# A helical minibinder against a MarR family regulator

The starting design was a 67-residue minibinder with three helices, modelled against a MarR family transcriptional regulator from Methanobrevibacter. All structures and binding effects described here were computed, and none was measured.

Target sequence: MDSLDFDQVLFRINKLYTENTNSNLKEFNVTRSDMSFLLKLNEMGKVTQKDLAESRNLNNATVTRALERLEKKGFVKRIDDENDKRKRIVLLTSEGKQTINEILKKHESFKKDVFDDFDENELQNLMTLLDRILSKLEN

Starting design: MDRRDSRDSLARDVVNVLFNIFVFILPDLSPSGRKVVRKYYMQYFNADNAEELVSVFRRMRRELQRR

The binder's first helix laid Ala11, Val14, Leu18, Ile21 and Ile25 along a hydrophobic stretch of the target that included Phe115, Leu123, Met127, Leu130 and Leu137. The second helix brought Met42 and Phe45 to the surface around target Leu39. From the third, Arg58 reached the acidic target residues Asp131 and Glu138.

Each mutant was made from, and compared with, the parent sequence, meaning the best design up to that point. All changes were in the binder.

## The third helix and the surface around target Leu39

Phe57Leu replaced a third-helix ring that only grazed target Asp131 and Leu134. The mutant underperformed in silico by a wide margin. It could not be placed reliably on the target, so its contacts were unknown. Since Phe57 did little at the interface, the ring may have been supporting the binder's own fold.

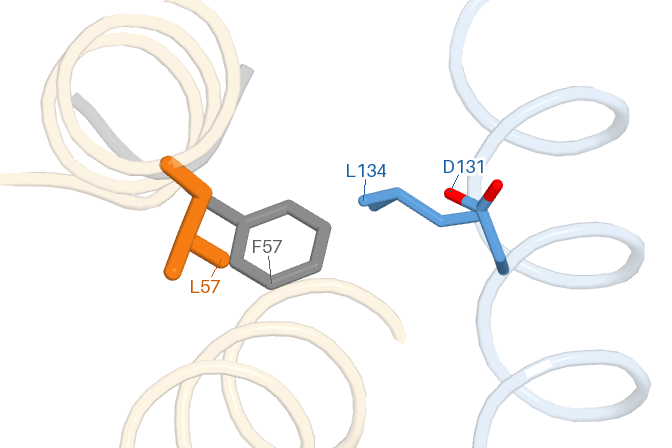
Phe57Leu laid onto the parent's pose near target Asp131 and Leu134, with the old side chain gray, the new one orange and target residues blue. In every panel, a dashed line is a polar contact in that particular model; the text follows the consensus of the predictions, so the two can differ.

Met42Gln put a polar side chain of similar length where methionine had rested against target Leu39. The prediction came out about level, and the parent sequence was kept. Glutamine still met Leu39 and also reached target Lys40, which suggested that this second-helix site did not require a strictly hydrophobic residue.

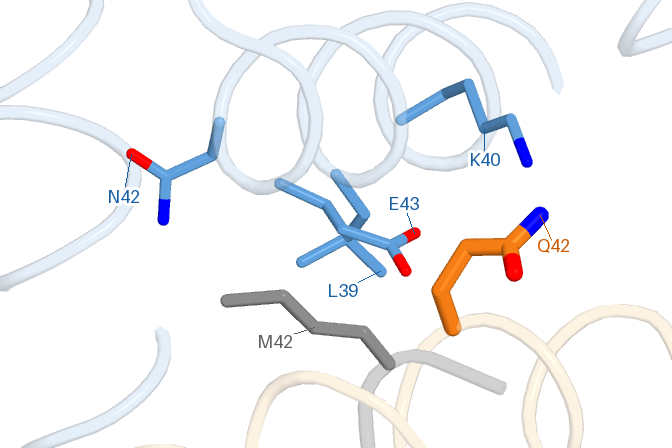
Met42Gln beside target Leu39, Lys40, Asn42 and Glu43.

Asp13Asn and Phe45Met were made together. In the first helix, Asp13 had touched target Leu10 and hydrogen-bonded to target Asn14; in the second, Phe45 had covered target Arg32, Met35, Ser36 and Leu39. This mutant roughly matched the parent sequence in silico and was set aside. Asn13 kept the Leu10 contact but only the backbone hydrogen bond, and Met45 retained just Leu39. Binder Phe57 and Arg58 meanwhile settled against target Leu134, perhaps offsetting those losses.

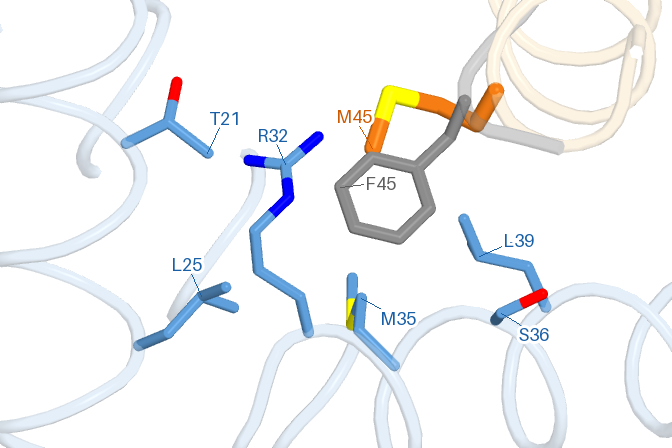
Phe45Met among target residues including Arg32, Met35, Ser36 and Leu39.

## The contact face of the first helix

Asn20Leu removed an amide that lay against target Tyr17 and Lys111 and hydrogen-bonded to the lysine. The mutant came out behind in the prediction. Leucine kept both neighbours and added target Phe115, but could not form the hydrogen bond. Among other shifts, binder Phe45 left target Ser36 and binder Val54 left target Leu134. A polar residue probably suited the lysine's surroundings better, though the distant shifts may also have mattered.

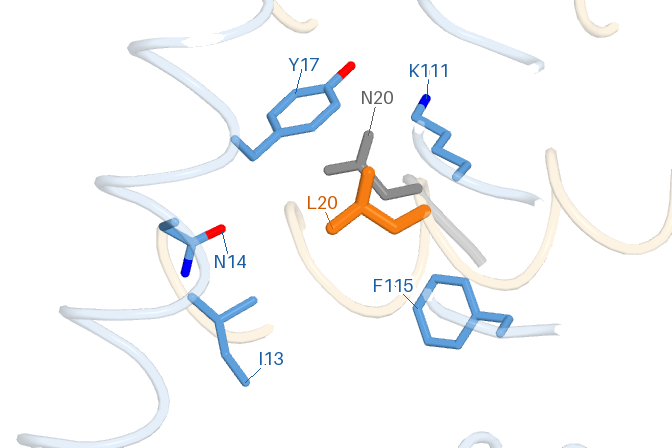
Asn20Leu with target Tyr17, Lys111 and Phe115 among its neighbours.

Ala11Ile enlarged a side chain whose methyl group had touched target Leu137. It outperformed the starting design in silico and became the parent sequence. Isoleucine spanned target Leu134 and Leu137, and binder Val14, Ile21 and Ile25 gained contact with target Phe6, Leu123 and Met127, respectively. Binder Arg7 and Arg58 gave up hydrogen bonds to the target's Lys136 backbone and Ser135. Filling the hydrophobic space left by alanine apparently counted for more than those bonds, with which water can compete.

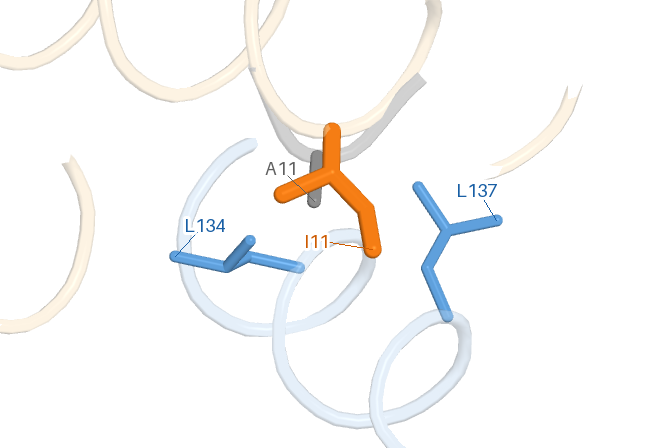
Ala11Ile facing target Leu134 and Leu137.

One turn along, Val14Met lengthened a residue in contact with target Phe6 and Leu130. In the prediction it finished behind the new parent sequence. Methionine kept those partners and added target Ile133 and Leu134, so the contacts alone did not explain the result. A long, flexible chain may have been costly to confine where compact valine already fitted.

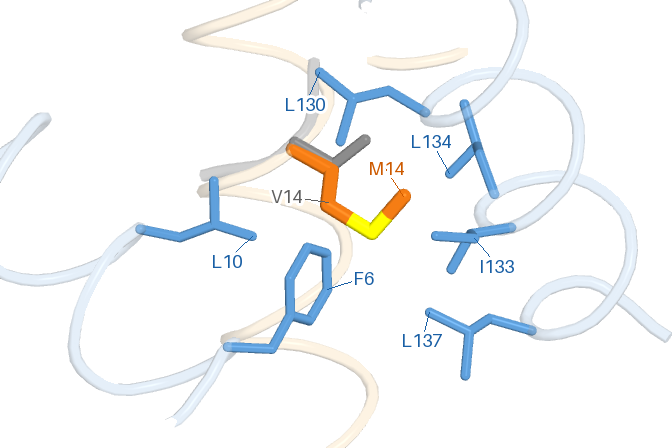
Val14Met amid target residues including Phe6, Leu130, Ile133 and Leu134.

## Contacts from the second and third helices

Phe45Met was next made alone, at a point when the ring lay against target Arg32, Met35 and Leu39. The mutant performed about equally in silico and was not retained. Methionine merely brushed Arg32, and binder Asn20 lost its hydrogen bond to target Lys111. Together with the earlier double mutant, this implied that the ring contributed less than its broad contact suggested. It also cast doubt on that hydrogen bond as the whole explanation for Asn20Leu.

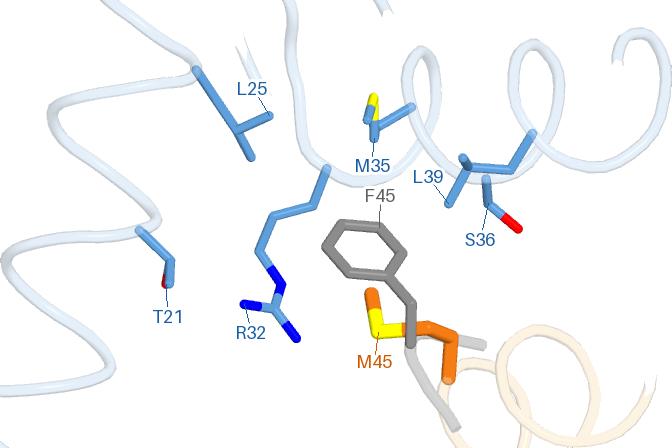
Phe45Met near target Thr21, Leu25, Arg32, Met35, Ser36 and Leu39.

Val54Ile added a carbon to a third-helix residue resting on target Leu134. This mutant underperformed in silico. Isoleucine also reached target Glu138, but binder Val14 and Ile21 lost target Phe6 and Leu123, and binder Asn20 lost its hydrogen bond. The extra bulk may have nudged the first helix out of position.

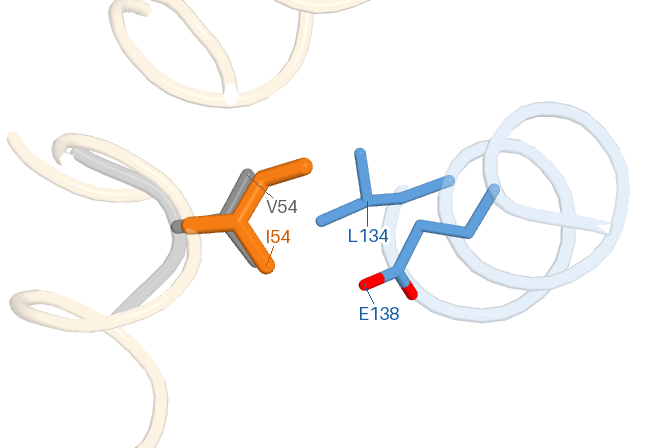
Val54Ile next to target Leu134 and Glu138.

Met42Lys introduced a positive charge where methionine, in this parent sequence, touched the target's Leu39, Asn42 and Glu43. The prediction put the mutant behind. Lysine held only Leu39, while binder Val14 and Ile25 lost target Phe6 and Leu123. As uncharged glutamine had been tolerated, repulsion from nearby target Lys40 was a likelier cause than polarity itself.

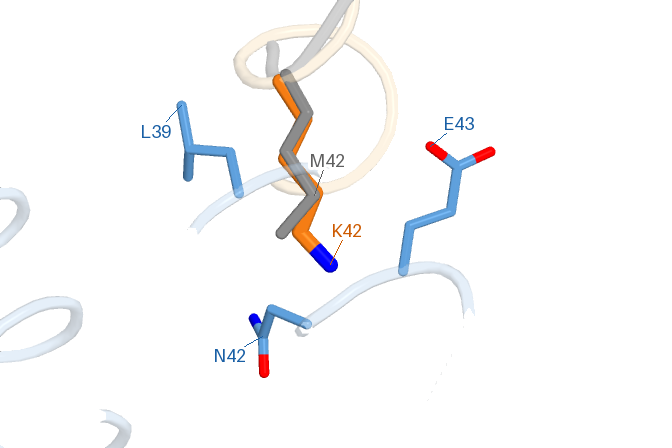
Met42Lys with the target's Leu39, Asn42 and Glu43.

## The connecting loop and its flanking helices

Leu26Tyr altered a residue in the loop after the first helix that had no lasting contact with the target. The mutant came out ahead in the prediction and became the parent sequence, now carrying Ile11 and Tyr26. Tyrosine made no stable target contact either, and binder Asn16 eased away from target Asn14. The contacts left the gain unexplained, although an effect on the loop's shape was possible.

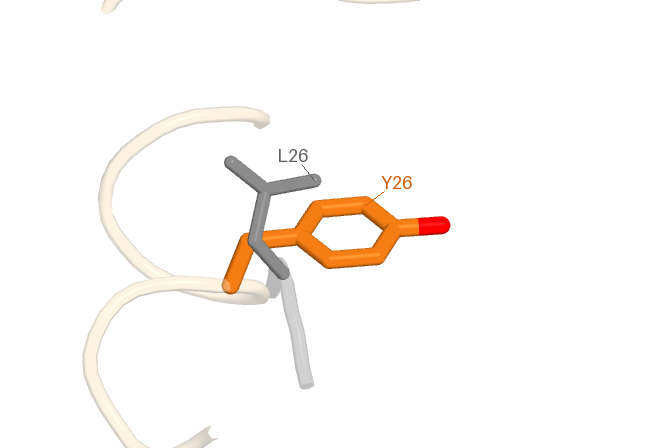
Leu26Tyr in the binder's loop, with no target residue near enough to show.

Met42Phe placed an aromatic ring where methionine now met target Leu39 and Glu43. It ran about even in silico, leaving the parent sequence as it was. The ring spread over target Ser36, Leu39, Lys40 and Arg56. That surface was largely polar, so covering it with a hydrophobic group probably offered little.

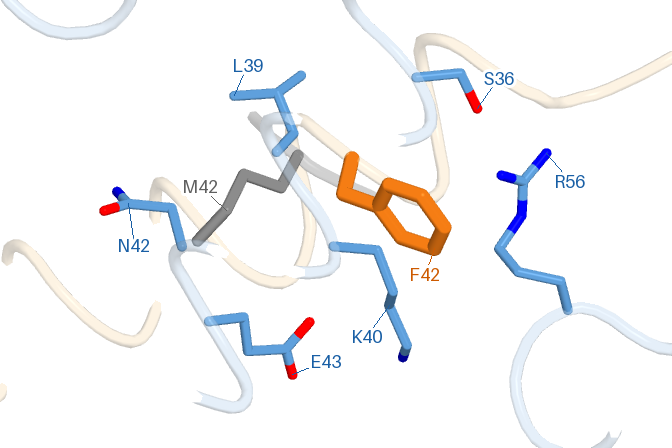
Met42Phe near target residues including Ser36, Leu39, Lys40 and Arg56.

Ile11Phe further enlarged the residue that bridged target Leu134 and Leu137. This mutant came out far behind in the prediction, and no dependable bound arrangement emerged. The three residues tried here pointed to a size optimum: alanine seemed to leave room, isoleucine to fill it, and the rigid phenylalanine ring to exceed it.

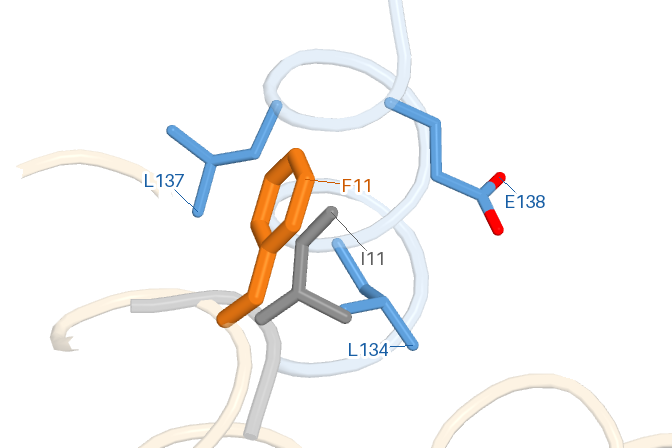
Ile11Phe beside target Leu134, Leu137 and Glu138.

## Polar partners around the hydrophobic stretch

Asn16Leu was paired with Arg58Ala. Asn16, in the first helix, had only skimmed target Asn14, whereas Arg58 had formed a salt bridge with target Glu138. The pair underperformed severely in silico. Leu16 leaned on Asn14, Ala58 made no persistent target contact, and binder Val14 and Val54 both lost target Leu134. Removing the salt bridge plausibly loosened this end of the interface, but neither change was tested alone.

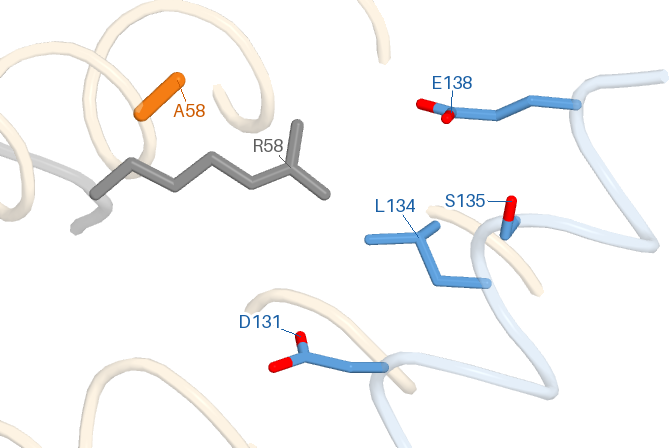
Arg58Ala opposite target Asp131, Leu134, Ser135 and Glu138.

Asp13Asn returned, this time with Met42Glu. Asp13 had touched target Leu10 and hydrogen-bonded to target Asn14, while Met42 had lain against target Leu39 and Glu43. The mutant outperformed the parent sequence in silico, and both changes were carried forward. Asn13 preserved the aspartate's interactions and added close contact with Asn14. Glu42 kept Leu39 and formed a salt bridge with target Lys40, and binder Phe45 gained a backbone hydrogen bond to target Arg32.

Charge pairing would fit the whole series at binder position 42, where glutamine and phenylalanine made little difference and lysine fell behind. Glu42 was never tested without Asn13, however, so the gain belonged to the pair.

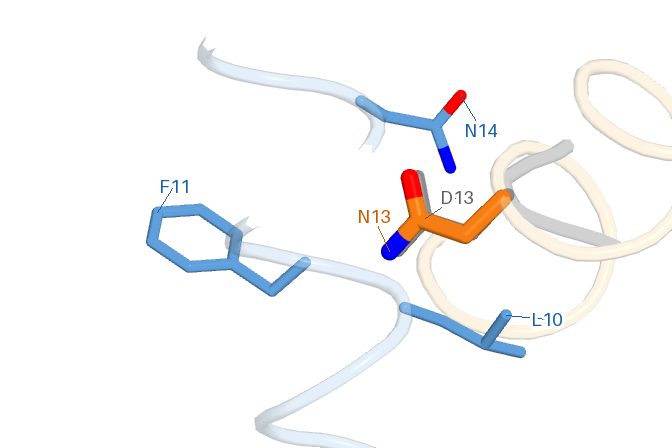
Asp13Asn alongside target Leu10, Phe11 and Asn14.

## In and around the far end of the first helix

Asp28Tyr exchanged an acidic loop residue, which had no regular target partner, for an aromatic one. The mutant fell behind in the prediction. Tyrosine found no partner either, while binder Val15 gained target Leu134 and binder Asn20 regained its hydrogen bond to target Lys111. Those contacts did not account for the decline; aspartate may simply have suited the loop better.

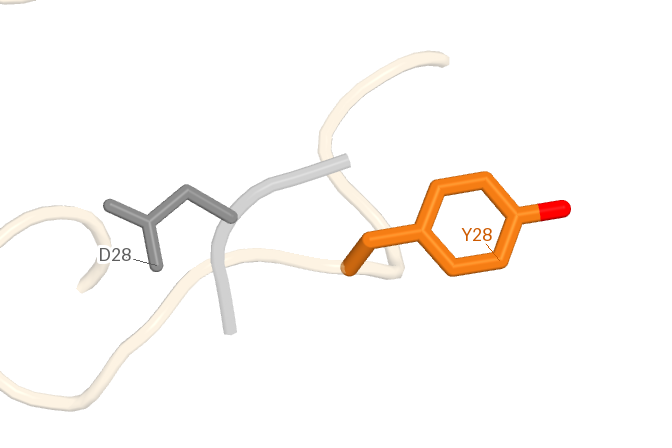
Asp28Tyr with the parent binder laid onto the mutant's pose and no target residue close enough to draw.

Val23Ile extended a side chain that touched target Lys111. The prediction hardly separated it from the parent sequence, so valine stayed. Isoleucine met the same lysine, and binder Arg38 lost a hydrogen bond to target Asn101. The added carbon apparently found nothing new to cover.

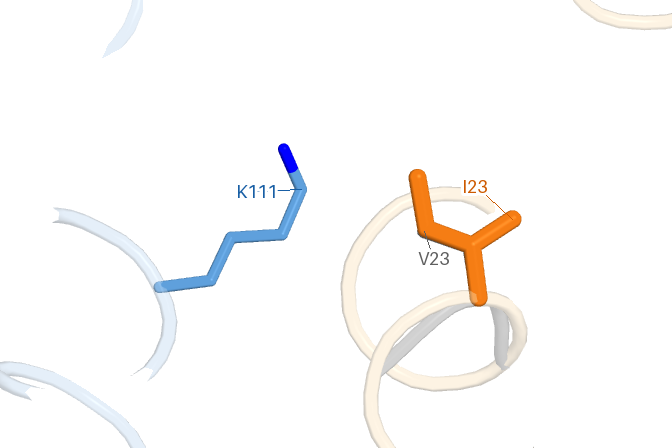
Val23Ile beside target Lys111.

Ile25Asn put an amide in place of a hydrocarbon side chain seated on target Leu123 and Met127. In silico, the mutant underperformed. Asparagine left both residues and touched target Lys112 instead. The likely cost was uncovering a hydrophobic patch that offered an amide little chance to hydrogen-bond.

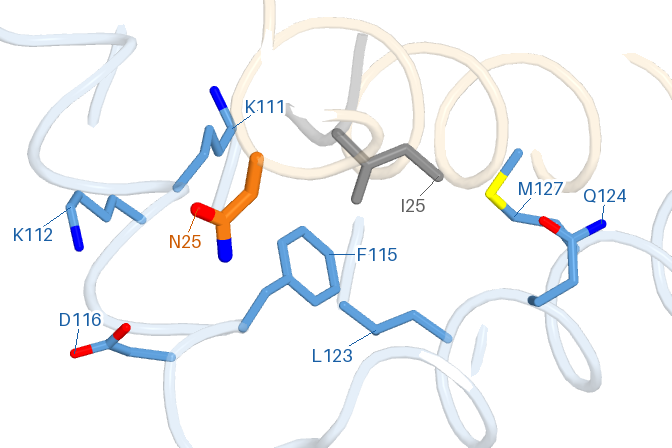
Ile25Asn among target residues including Lys112, Phe115, Leu123 and Met127.

Leu18Phe brought a ring into the first helix's contact face, where leucine had fitted against target Met127 and Leu130. The prediction placed it far behind the parent sequence. Phenylalanine kept both contacts and reached target Asp131. Although other contacts also appeared, binder Val14 lost target Leu134. The ring was probably too bulky for a closely fitted site, and it pressed a nonpolar group toward a charged one.

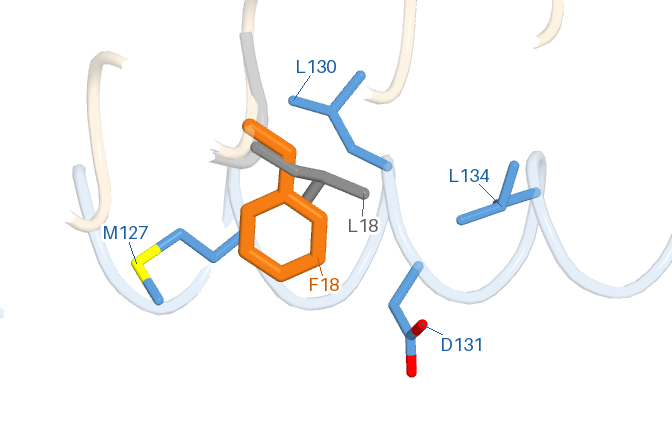
Leu18Phe facing target Met127, Leu130, Asp131 and Leu134.

Asn16Ser was combined with Pro31Glu. Asn16 had made only glancing contact with target Asn14, and Pro31, early in the second helix, had no sustained target contact. The mutant came out roughly level in the prediction and was not adopted. Serine likewise just grazed Asn14, and glutamate found no target partner, suggesting that both positions were peripheral.

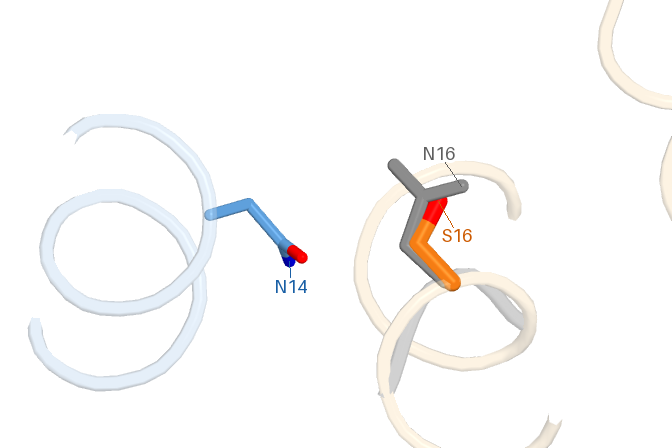
Asn16Ser near target Asn14.

## The interface as a whole

The best design overall carried Ala11Ile, Asp13Asn, Leu26Tyr and Met42Glu. It far outperformed the starting design in silico, and its interface was predicted with confidence.

Final design: MDRRDSRDSLIRNVVNVLFNIFVFIYPDLSPSGRKVVRKYYEQYFNADNAEELVSVFRRMRRELQRR

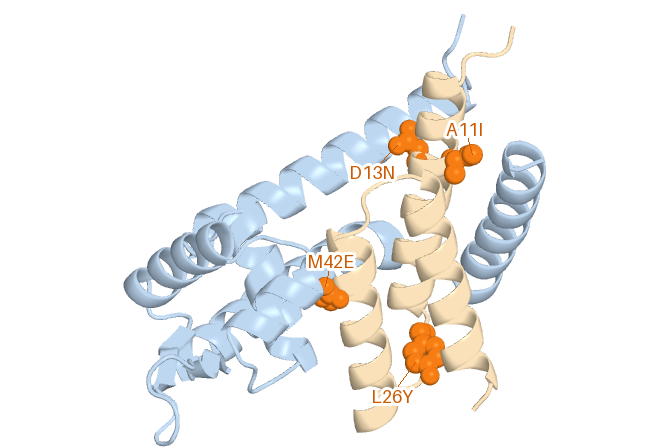
The final complex, with the target pale blue, the binder pale orange and the side chains that differ from the start shown as orange spheres.

The predictions favored a first helix with closely sized aliphatic side chains along the target's hydrophobic stretch from Leu123 to Leu137. On the binder, that meant isoleucine at 11, valine at 14, leucine at 18 and isoleucine at 25, with the unvaried Ile21 sharing the same face. In the third helix, they favored keeping the compact Val54 and the aromatic Phe57, despite the ring's scant target contact.

Around this core, the favored design matched charges and hydrogen bonds: binder Glu42 with target Lys40, binder Arg58 with target Glu138, and binder Asn13 with target Asn14, although the evidence for each came from paired changes. The predictions also preferred polar Asn20 to leucine beside target Lys111, and Tyr26 and Asp28 in the binder's loop. Binder positions 23 and 45 tolerated the hydrophobic replacements tried.

The changes to avoid for predicted binding were aromatic rings at binder positions 11 and 18, longer side chains at 14 and 54, loss of the ring at 57, a polar residue at 25 and a positive charge at 42. Side chains that fitted the local space and charge were favored over those that merely touched more of the target.